Nanobody design against the beta subunit of indolepyruvate oxidoreductase

The binder covered a surface formed by helices and neighbouring loops on the beta subunit of a clostridial indolepyruvate oxidoreductase, where hydrophobic side chains lay among charged ones. All structures were modelled, and each verdict on binding came from computation rather than experiment.

Target sequence: MDILIAGVGGQGIILASRALASAAVTAGLAVRTAETIGMAQREGSVVSHVRLGVQEAGPLIPYGAADILLALEPAEACRNLKYLRPGGKALVSTAPVIPVLAALGSSPYPLEDILAYLQSNLSGCRCLDALALAREAGSPRTLNLVMLGALVNFGLPFPADVLLAEALKLLPASVHEMNRRAFELGRRALEV

Starting nanobody (VHH): QVQLQESGGGLVQAGGSLRLSCAVSGSSIDYFLIGWYRQAPGKQREFVASILFEDLTRYRDSVKGRFTISRDNAKNTVYLQMNSLKPEDTAVYYCNAKLLYPRDPGERGEYWGQGTQVTVSS

The two are predicted to dock like this:
């Protein structure tokens, strides 16, 4: 199972990839991971490749080979659509990363256009406002745990509580309850 | 200072073809969602096509299969290839650029070109 995680620096993408990797190891799966930092089009773009149960391949997911695109930022979802295999699934936060000063002005992020691209190019796209759920959990910094919680609805090769436990090990105990809430809010947001 | 310069409009018979160009100066097209809009006399401006990143495209339904949007990063230019033109395609065509990564409140988020006339005769 190949999962591509895309977003912007500071969104906790590396923590999310480490949690998935550790959960897979606990489940007895081979794991390969790699990170790339986008230098071409957007400073701060971060991509993590998480390959679960893959032993004889390199750590990078080939274009068109990802089973799941997990995008923590909507424009980064569009940038990385090329990794998603035909019939692959996307889980996308609709909350853009906009600098505070730009958010105060008239510099609009073209969110509606970006979401229209996602809707027109993917049959397996699920979207949520992960920032709103993270704020409900107690901090915007829990957005990555919201997204991990929502991701369990896609059929991971390990239980949700194992994933949550591995993610919490990477965090200070003082924020565990907040992040547990974030994970549960994300899981419930996509529950059928 | 970001500027958009359209070219390639003109008069063509129905069934003909034109290629519009939008040359961008003052910034890289990599930072923008670039698209074409058109406005016929007495009508509202309407979306035609747009391109995001290298090759993610969207089209108005009435132009799908006839129009193709593309980009050339070396020339910092976006193209609209218009084939099988119809009288209904007659309009002024405007290039539009929407900033993907706004940084400051004083930074403009959207730019328009001056437009290029396309006239399709029957």
């Amino acid at each position: 199972m190949d999962i591509l995680i895309a977003g912007v620096g500071g969104q906790g993408i590396i923590l999310a990839s480490r949690a998935l990797a550790s959960a897979a190891v606990t489940a007895g799966l081979a794991v390969r991971t790699a990170e790339t930092i986008g230098m071409a089009q957007r400073e701060g773009s971060v991509v993590s490749h998480v390959r679960l149960g893959v032993q004889e391949a390199g750590p990078l997911i080939p274009y068109g080979a990802a089973d799941i695109l997990l995008a923590l930022e909507p424009a980064e979802a569009c940038r990385n659509l090329k990794y998603l295999r035909p019939g692959g699934k996307a889980l996308v936060s609709t909350a853009p990363v906009i600098p505070v000063l730009a958010a105060l002005g008239s510099s609009p992020y073209p969110l509606e256009d970006i979401l229209a691209y996602l809707q027109s190019n993917l049959s397996g796209c699920r979207c949520l406002d992960a920032l709103a759920l993270a704020r409900e959990a107690g901090s915007p910094r829990t957005l990555n745990l919201v997204m991990l919680g929502a991701l369990v609805n896609f059929g991971l090769p390990f239980p949700a509580d194992v994933l949550l436990a591995e993610a919490l090990k990477l965090l200070p105990a003082s924020v565990h309850e907040m992040n547990r809430r974030a994970f549960e809010l994300g899981r419930r947001a996509l529950e059928v | 200072q970001v500027q958009l310069q359209e070219s390639g409009g003109g008069l063509v018979q129905a069934g003909g073809s034109l290629r519009l160009s939008c040359a961008v100066s003052g910034s890289s097209i990599d930072y923008f969602l670039i698209g074409w809009y058109r406005q016929a006399p007495g009508k509202q401006r309407e979306f035609v096509a747009s391109i995001l990143f290298e090759d993610l495209t969207r089209y108005r339904d009435s132009v799908k299969g006839r129009f193709t949007i593309s980009r050339d990063n070396a020339k910092n230019t976006v193209y609209l290839q218009m084939n099988s033109l119809k009288p209904e395609d007659t309009a002024v065509y405007y290039c539009n650029a929407k900033l993907l990564y706004p940084r400051d409140p004083g930074e403009r988020g959207e730019y328009w070109g001056q437009g290029t006339q396309v006239t399709v005769s029957s």

Residues are numbered sequentially along each chain, not by an antibody scheme. Each variant made one replacement in the parent sequence, the best design up to that point.

R58N shortened a CDR2 arginine that lay against target A116 and Y117. The replacement was predicted to impair binding severely. No reliable pose emerged, and asparagine may have lacked the reach or charge that suited this helix.

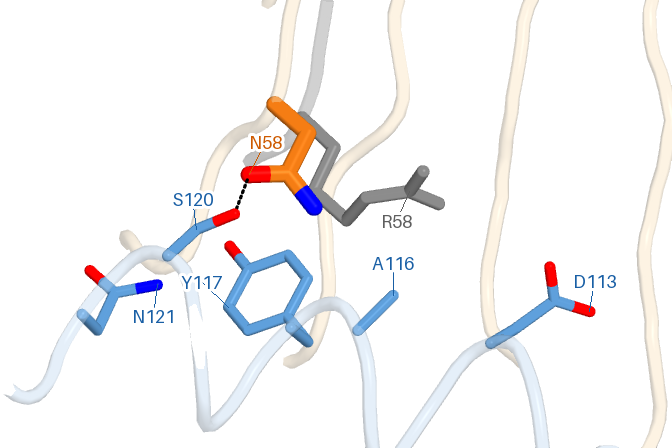
R58N near target D113, A116 and Y117, with the old side chain gray, the new one orange and target residues blue. The close-ups each come from a single predicted structure, whose polar contacts are dashed; some don't hold up in repeat predictions, and the text doesn't count them.

L52Y put a tyrosine in CDR2 where leucine had nestled against target C78 and Y117. A large loss of binding was predicted. The complex could not be modelled with confidence, perhaps because the ring needed more room than the site offered.

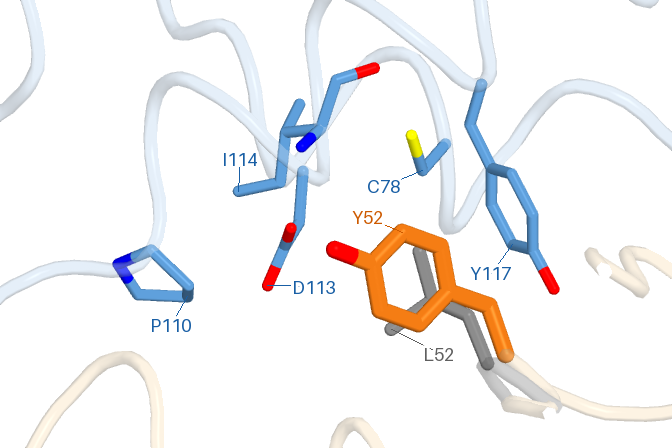
L52Y with target C78, I114 and Y117.

P102Y replaced a CDR3 proline that touched target A102 and S107. This was predicted to improve binding, and the variant became the parent sequence. The tyrosine lay against target I98, P99 and S107 and hydrogen-bonded to the backbone of target P108, although binder E107 lost a backbone hydrogen bond. The ring probably suited this loop by covering nonpolar surface while offering a polar tip.

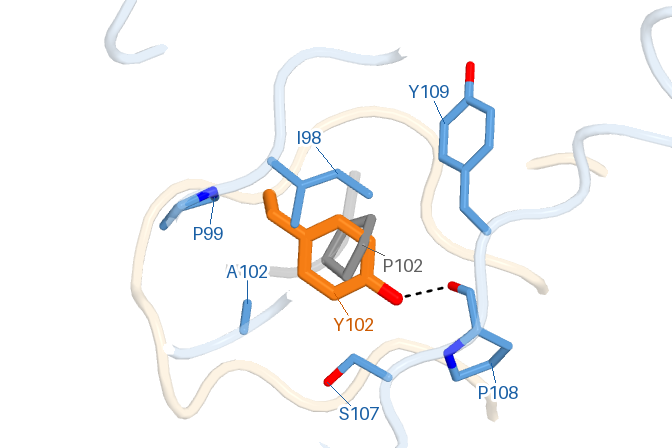
P102Y with target I98, P99, S107 and P108.

L52F tested phenylalanine at the leucine contacting target C78 and Y117. Predicted binding was sharply impaired. The ring met target C78 and I114 but left Y117, and binder L56 lost its backbone hydrogen bond to that tyrosine. Since phenylalanine has no hydroxyl, the ring's shape was the likelier problem.

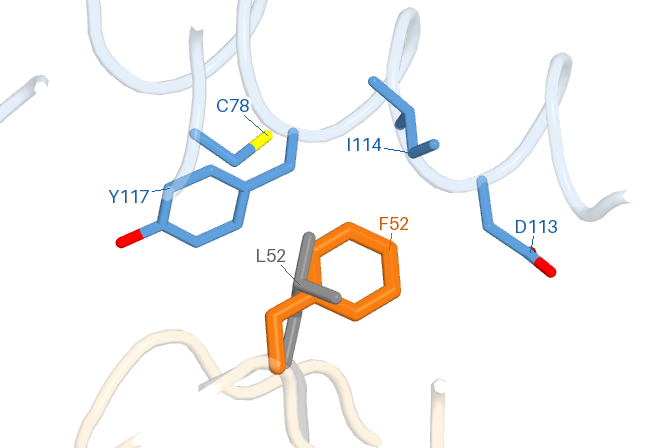
L52F beside target C78, I114 and Y117.

L52W placed tryptophan at the same contact with target C78 and Y117. It too was predicted to impair binding heavily, and its placement was uncertain. All three aromatic replacements were consistent with a space fitted to leucine's smaller, branched side chain.

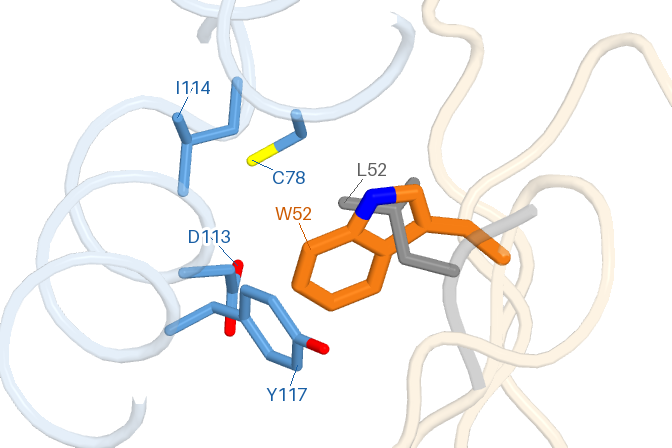
L52W among target C78, D113, I114 and Y117.

S50R exchanged a CDR2 serine, hydrogen-bonded to target Y117 through both backbone and side chain, for arginine. The prediction was for much weaker binding. With no dependable pose to inspect, crowding of the tyrosine was only a plausible explanation.

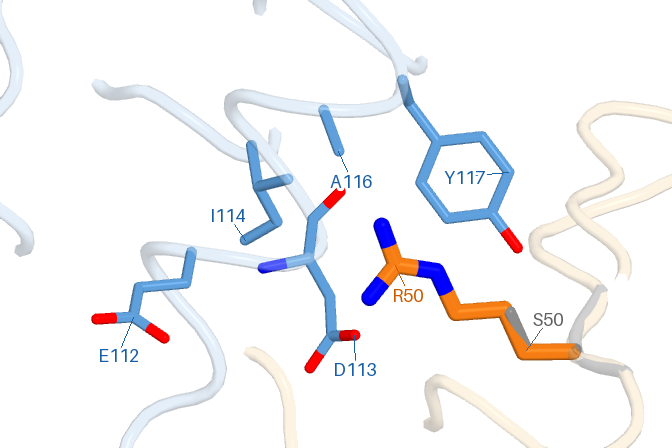
S50R laid onto the parent's pose, near target D113 and Y117.

L99S changed a CDR3 leucine that only grazed target P108, Y109 and P110. Binding was predicted to suffer greatly. Serine still brushed the latter two, but binder I51 lost its backbone hydrogen bond to target Y117 and binder Y101 left target A75. The leucine may have supported the loop's shape, since its own contacts explained little.

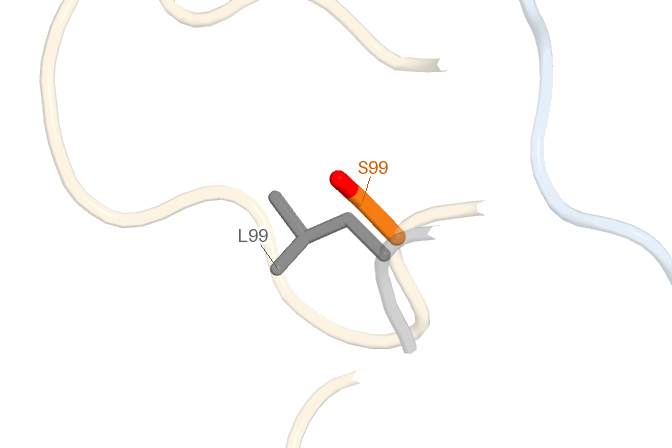
L99S, with no target residue close enough to be drawn.

L100W enlarged a CDR3 leucine resting on target A75. The change was predicted to impair binding substantially. Tryptophan reached target A75, R79 and P110, but binder Y101 lost its A75 contact and its hydrogen bonds to target E76 and R79, gaining one to the E43 backbone. The extra surface apparently came at the expense of a well-placed neighbour.

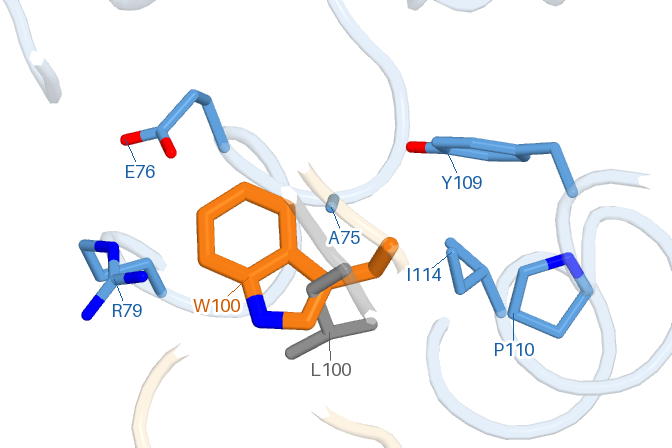
L100W with target A75, E76, R79 and P110.

T57H altered a CDR2 threonine in marginal contact with target Y117. Predicted binding was essentially unchanged, and the parent sequence was kept. Histidine stayed just as peripheral, suggesting that this side chain contributed little.

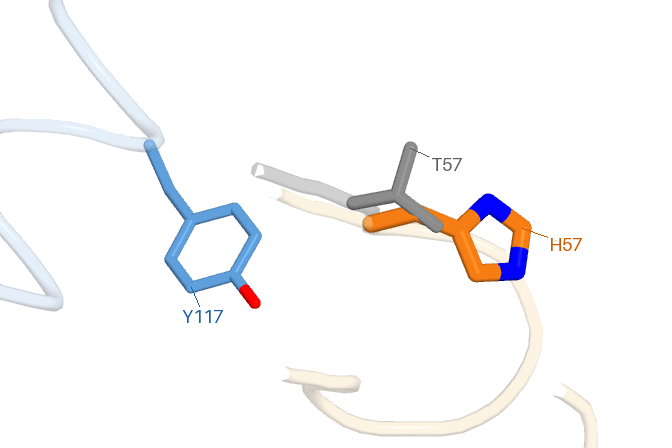
T57H next to target Y117.

E110R reversed the charge of a CDR3 glutamate that skimmed target P108. A steep decline in binding was predicted. Arginine made fuller contact with that proline and binder Y101 reached target V8, while binder I51 lost its backbone hydrogen bond to target Y117. These changes did not clearly account for the size of the effect.

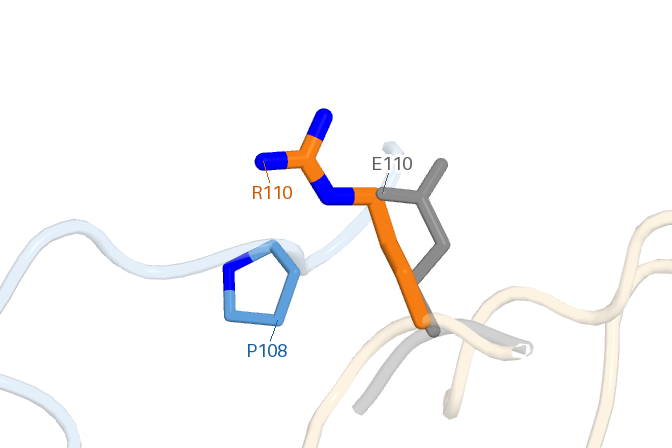
E110R beside target P108.

D30P introduced proline at a CDR1 aspartate that by then had only slight contact with target R79. It was predicted to impair binding markedly, and no convincing pose was found. Proline restricts the backbone and lacks an amide hydrogen, so it may have distorted the loop.

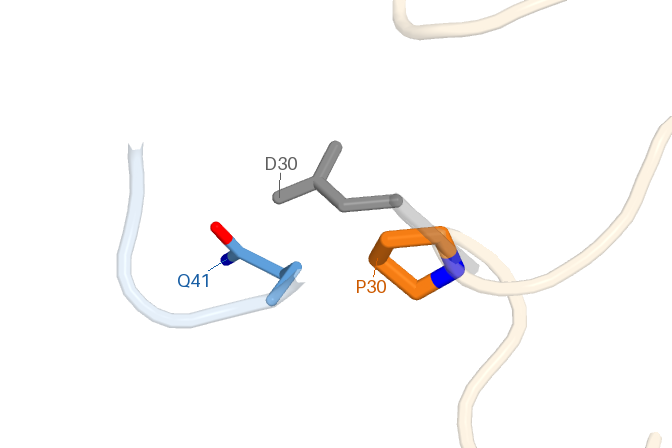
D30P near target Q41.

R103Q removed the charge from a CDR3 arginine that scarcely reached target P99. Binding was predicted to improve, and this replacement joined P102Y in the parent sequence. Glutamine lay against target R42 and hydrogen-bonded to the backbone of Q41 and R42. Target R42 also gained a backbone hydrogen bond with binder Y101 and a salt bridge with binder E107. A neutral amide was probably easier to seat beside that arginine than another positive charge.

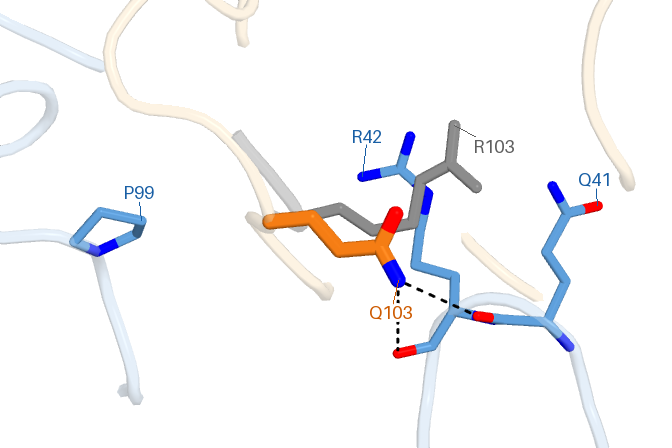
R103Q with target Q41, R42 and P99.

L56G stripped the side chain from a CDR2 leucine that contacted target C78, L81 and Y117 and made a backbone hydrogen bond with Y117. Much poorer binding was predicted. Glycine retained only a glancing contact with Y117, the pose shifted, and binder S50 lost its hydrogen bonds to that tyrosine. Despite new contacts elsewhere, the hydrophobic patch seemed to need leucine to hold CDR2 in place.

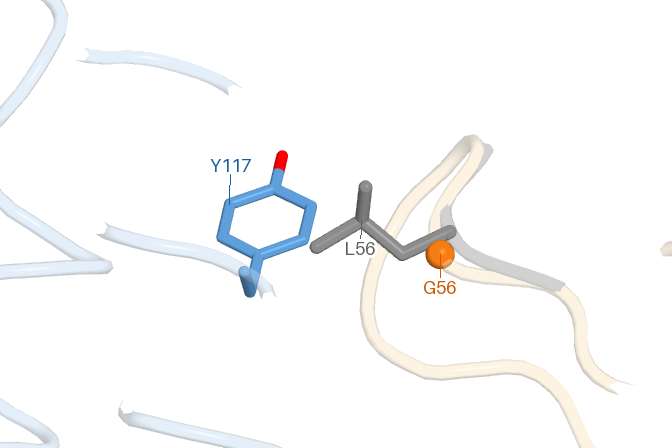
L56G near target Y117, with the old binder laid onto the new pose.

L100D put an acid in place of the CDR3 leucine, which now touched target A75 and P110. This was predicted to impair binding badly. The nanobody adopted a different pose, with the aspartate hydrogen-bonded to target S139. Taken with L100W, this suggested that the original site favored a nonpolar side chain of moderate size.

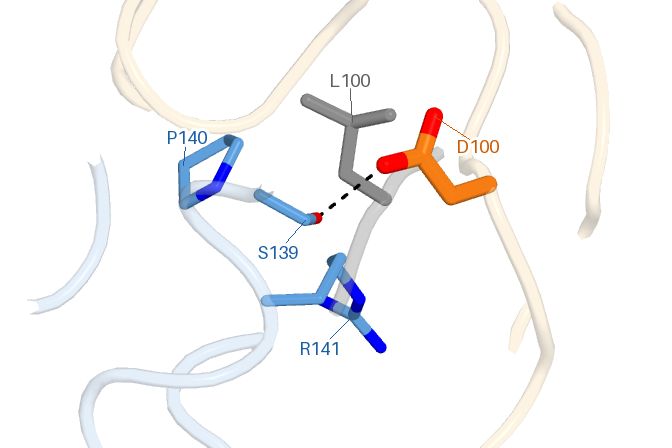
L100D near target S139, P140 and R141, with the old binder laid onto the new pose.

P105Y replaced a CDR3 proline that sat against target P99, L101 and A102. Predicted binding fell far below that of the parent sequence. Of these contacts, tyrosine kept only target L101. Proline's compact ring probably both fitted this surface and steadied the loop.

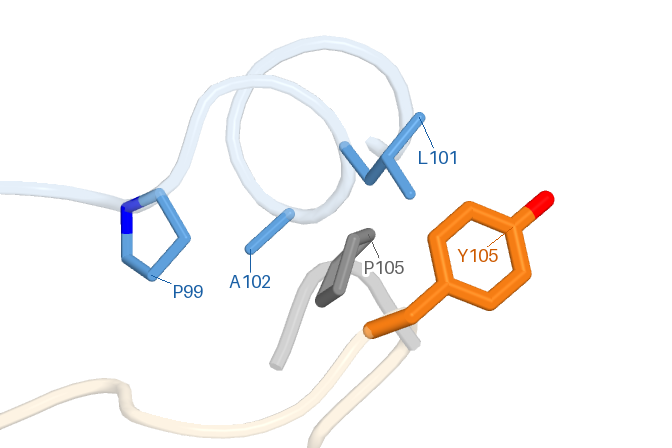
P105Y with target P99, L101 and A102.

Y101L exchanged a CDR3 tyrosine that touched target R42, E43 and A75 and hydrogen-bonded to E76 and R79. The variant was predicted to impair binding considerably. Leucine met target V8 and kept the backbone hydrogen bond to R42, but could not make the side-chain bonds. Binder K98 also lost its salt bridge to target D113. This charged region evidently suited a ring with a hydroxyl.

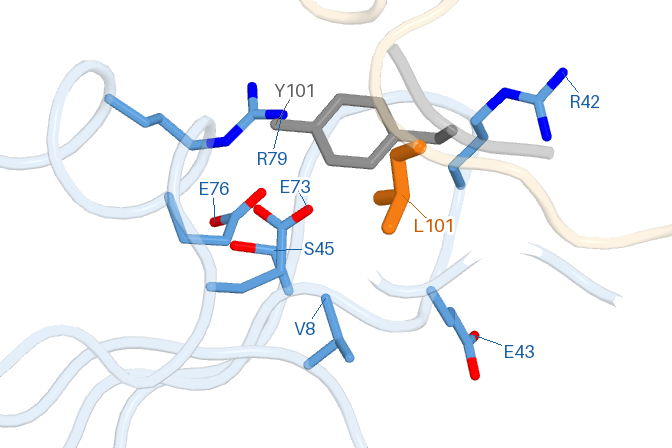
Y101L with target V8, R42, E43, E76 and R79.

L33N put an amide at a CDR1 leucine lying against target P110, D113 and Y117. It was predicted to improve binding and was carried into the parent sequence. Asparagine kept all three contacts and added hydrogen bonds to D113 and Y117, though binder S50 and L56 lost backbone bonds to Y117. The likely advantage was a similarly sized side chain able to satisfy polar groups that leucine merely covered.

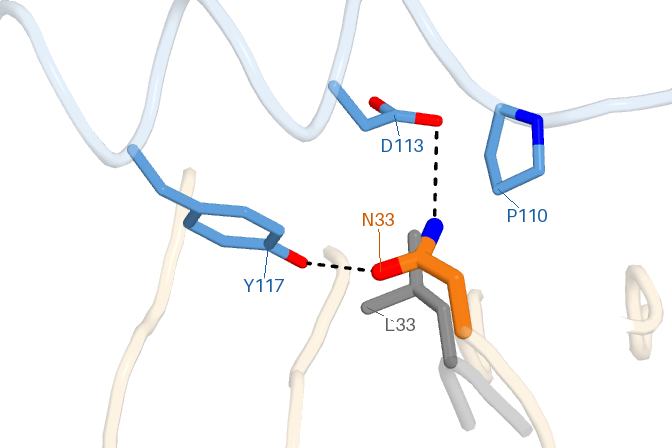
L33N with target P110, D113 and Y117.

L99F enlarged the CDR3 leucine, now at the fringe of target R42, Y109 and P110. The prediction was a major loss of binding. Phenylalanine remained equally marginal, while binder Y31, Y101 and P105 lost contact with target R42, E43 and P99, respectively. As with L99S, an indirect effect on loop shape seemed likely.

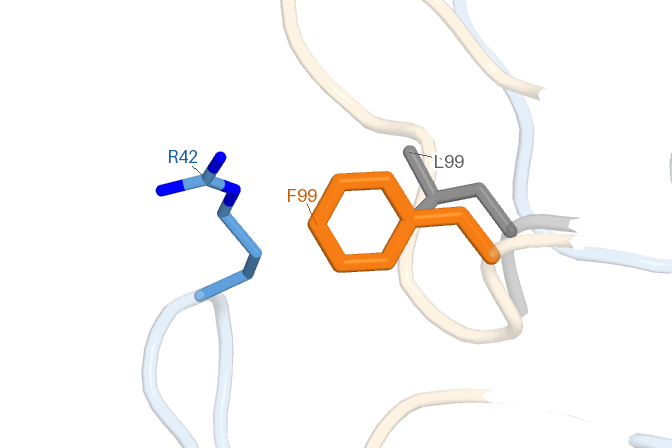
L99F near target R42.

The best design combined L33N, P102Y and R103Q. It was predicted to bind far better than the starting nanobody, and its interface was modelled with confidence.

Final sequence: QVQLQESGGGLVQAGGSLRLSCAVSGSSIDYFNIGWYRQAPGKQREFVASILFEDLTRYRDSVKGRFTISRDNAKNTVYLQMNSLKPEDTAVYYCNAKLLYYQDPGERGEYWGQGTQVTVSS

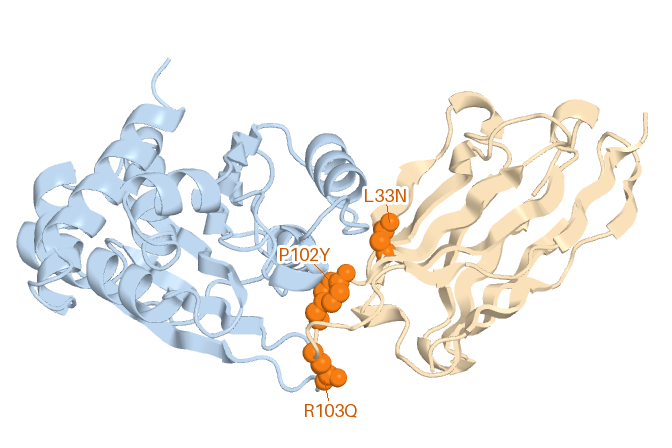
The final complex, with the target pale blue, the binder pale orange and side chains differing from the start as orange spheres.

The predictions favored a close fit around target Y117 and the neighbouring C78, L81 and D113. On the binder, that meant leucines at 52 and 56, small hydrogen-bonding side chains at 33 and 50, and arginine at 58, which formed a salt bridge with target D113 in the final model. In CDR3, they favored Y101 for bonding to target E76 and R79, a neutral amide at 103 beside target R42, and Y102 and P105 against the loop around target P99, with leucine at 100 covering target P110.

The replacements to avoid, by these predictions, were aromatics at binder 52, arginine at 50, shortened side chains at 56 or 58, bulk or an acid at 100, leucine at 101 and tyrosine at 105. Light contact did not make a position safe to change: binder D30, L99 and E110 were all sensitive to the replacements tried, and among the peripheral changes T57H was merely tolerated. Added contact was favored where it matched the local chemistry and left the main interactions in place.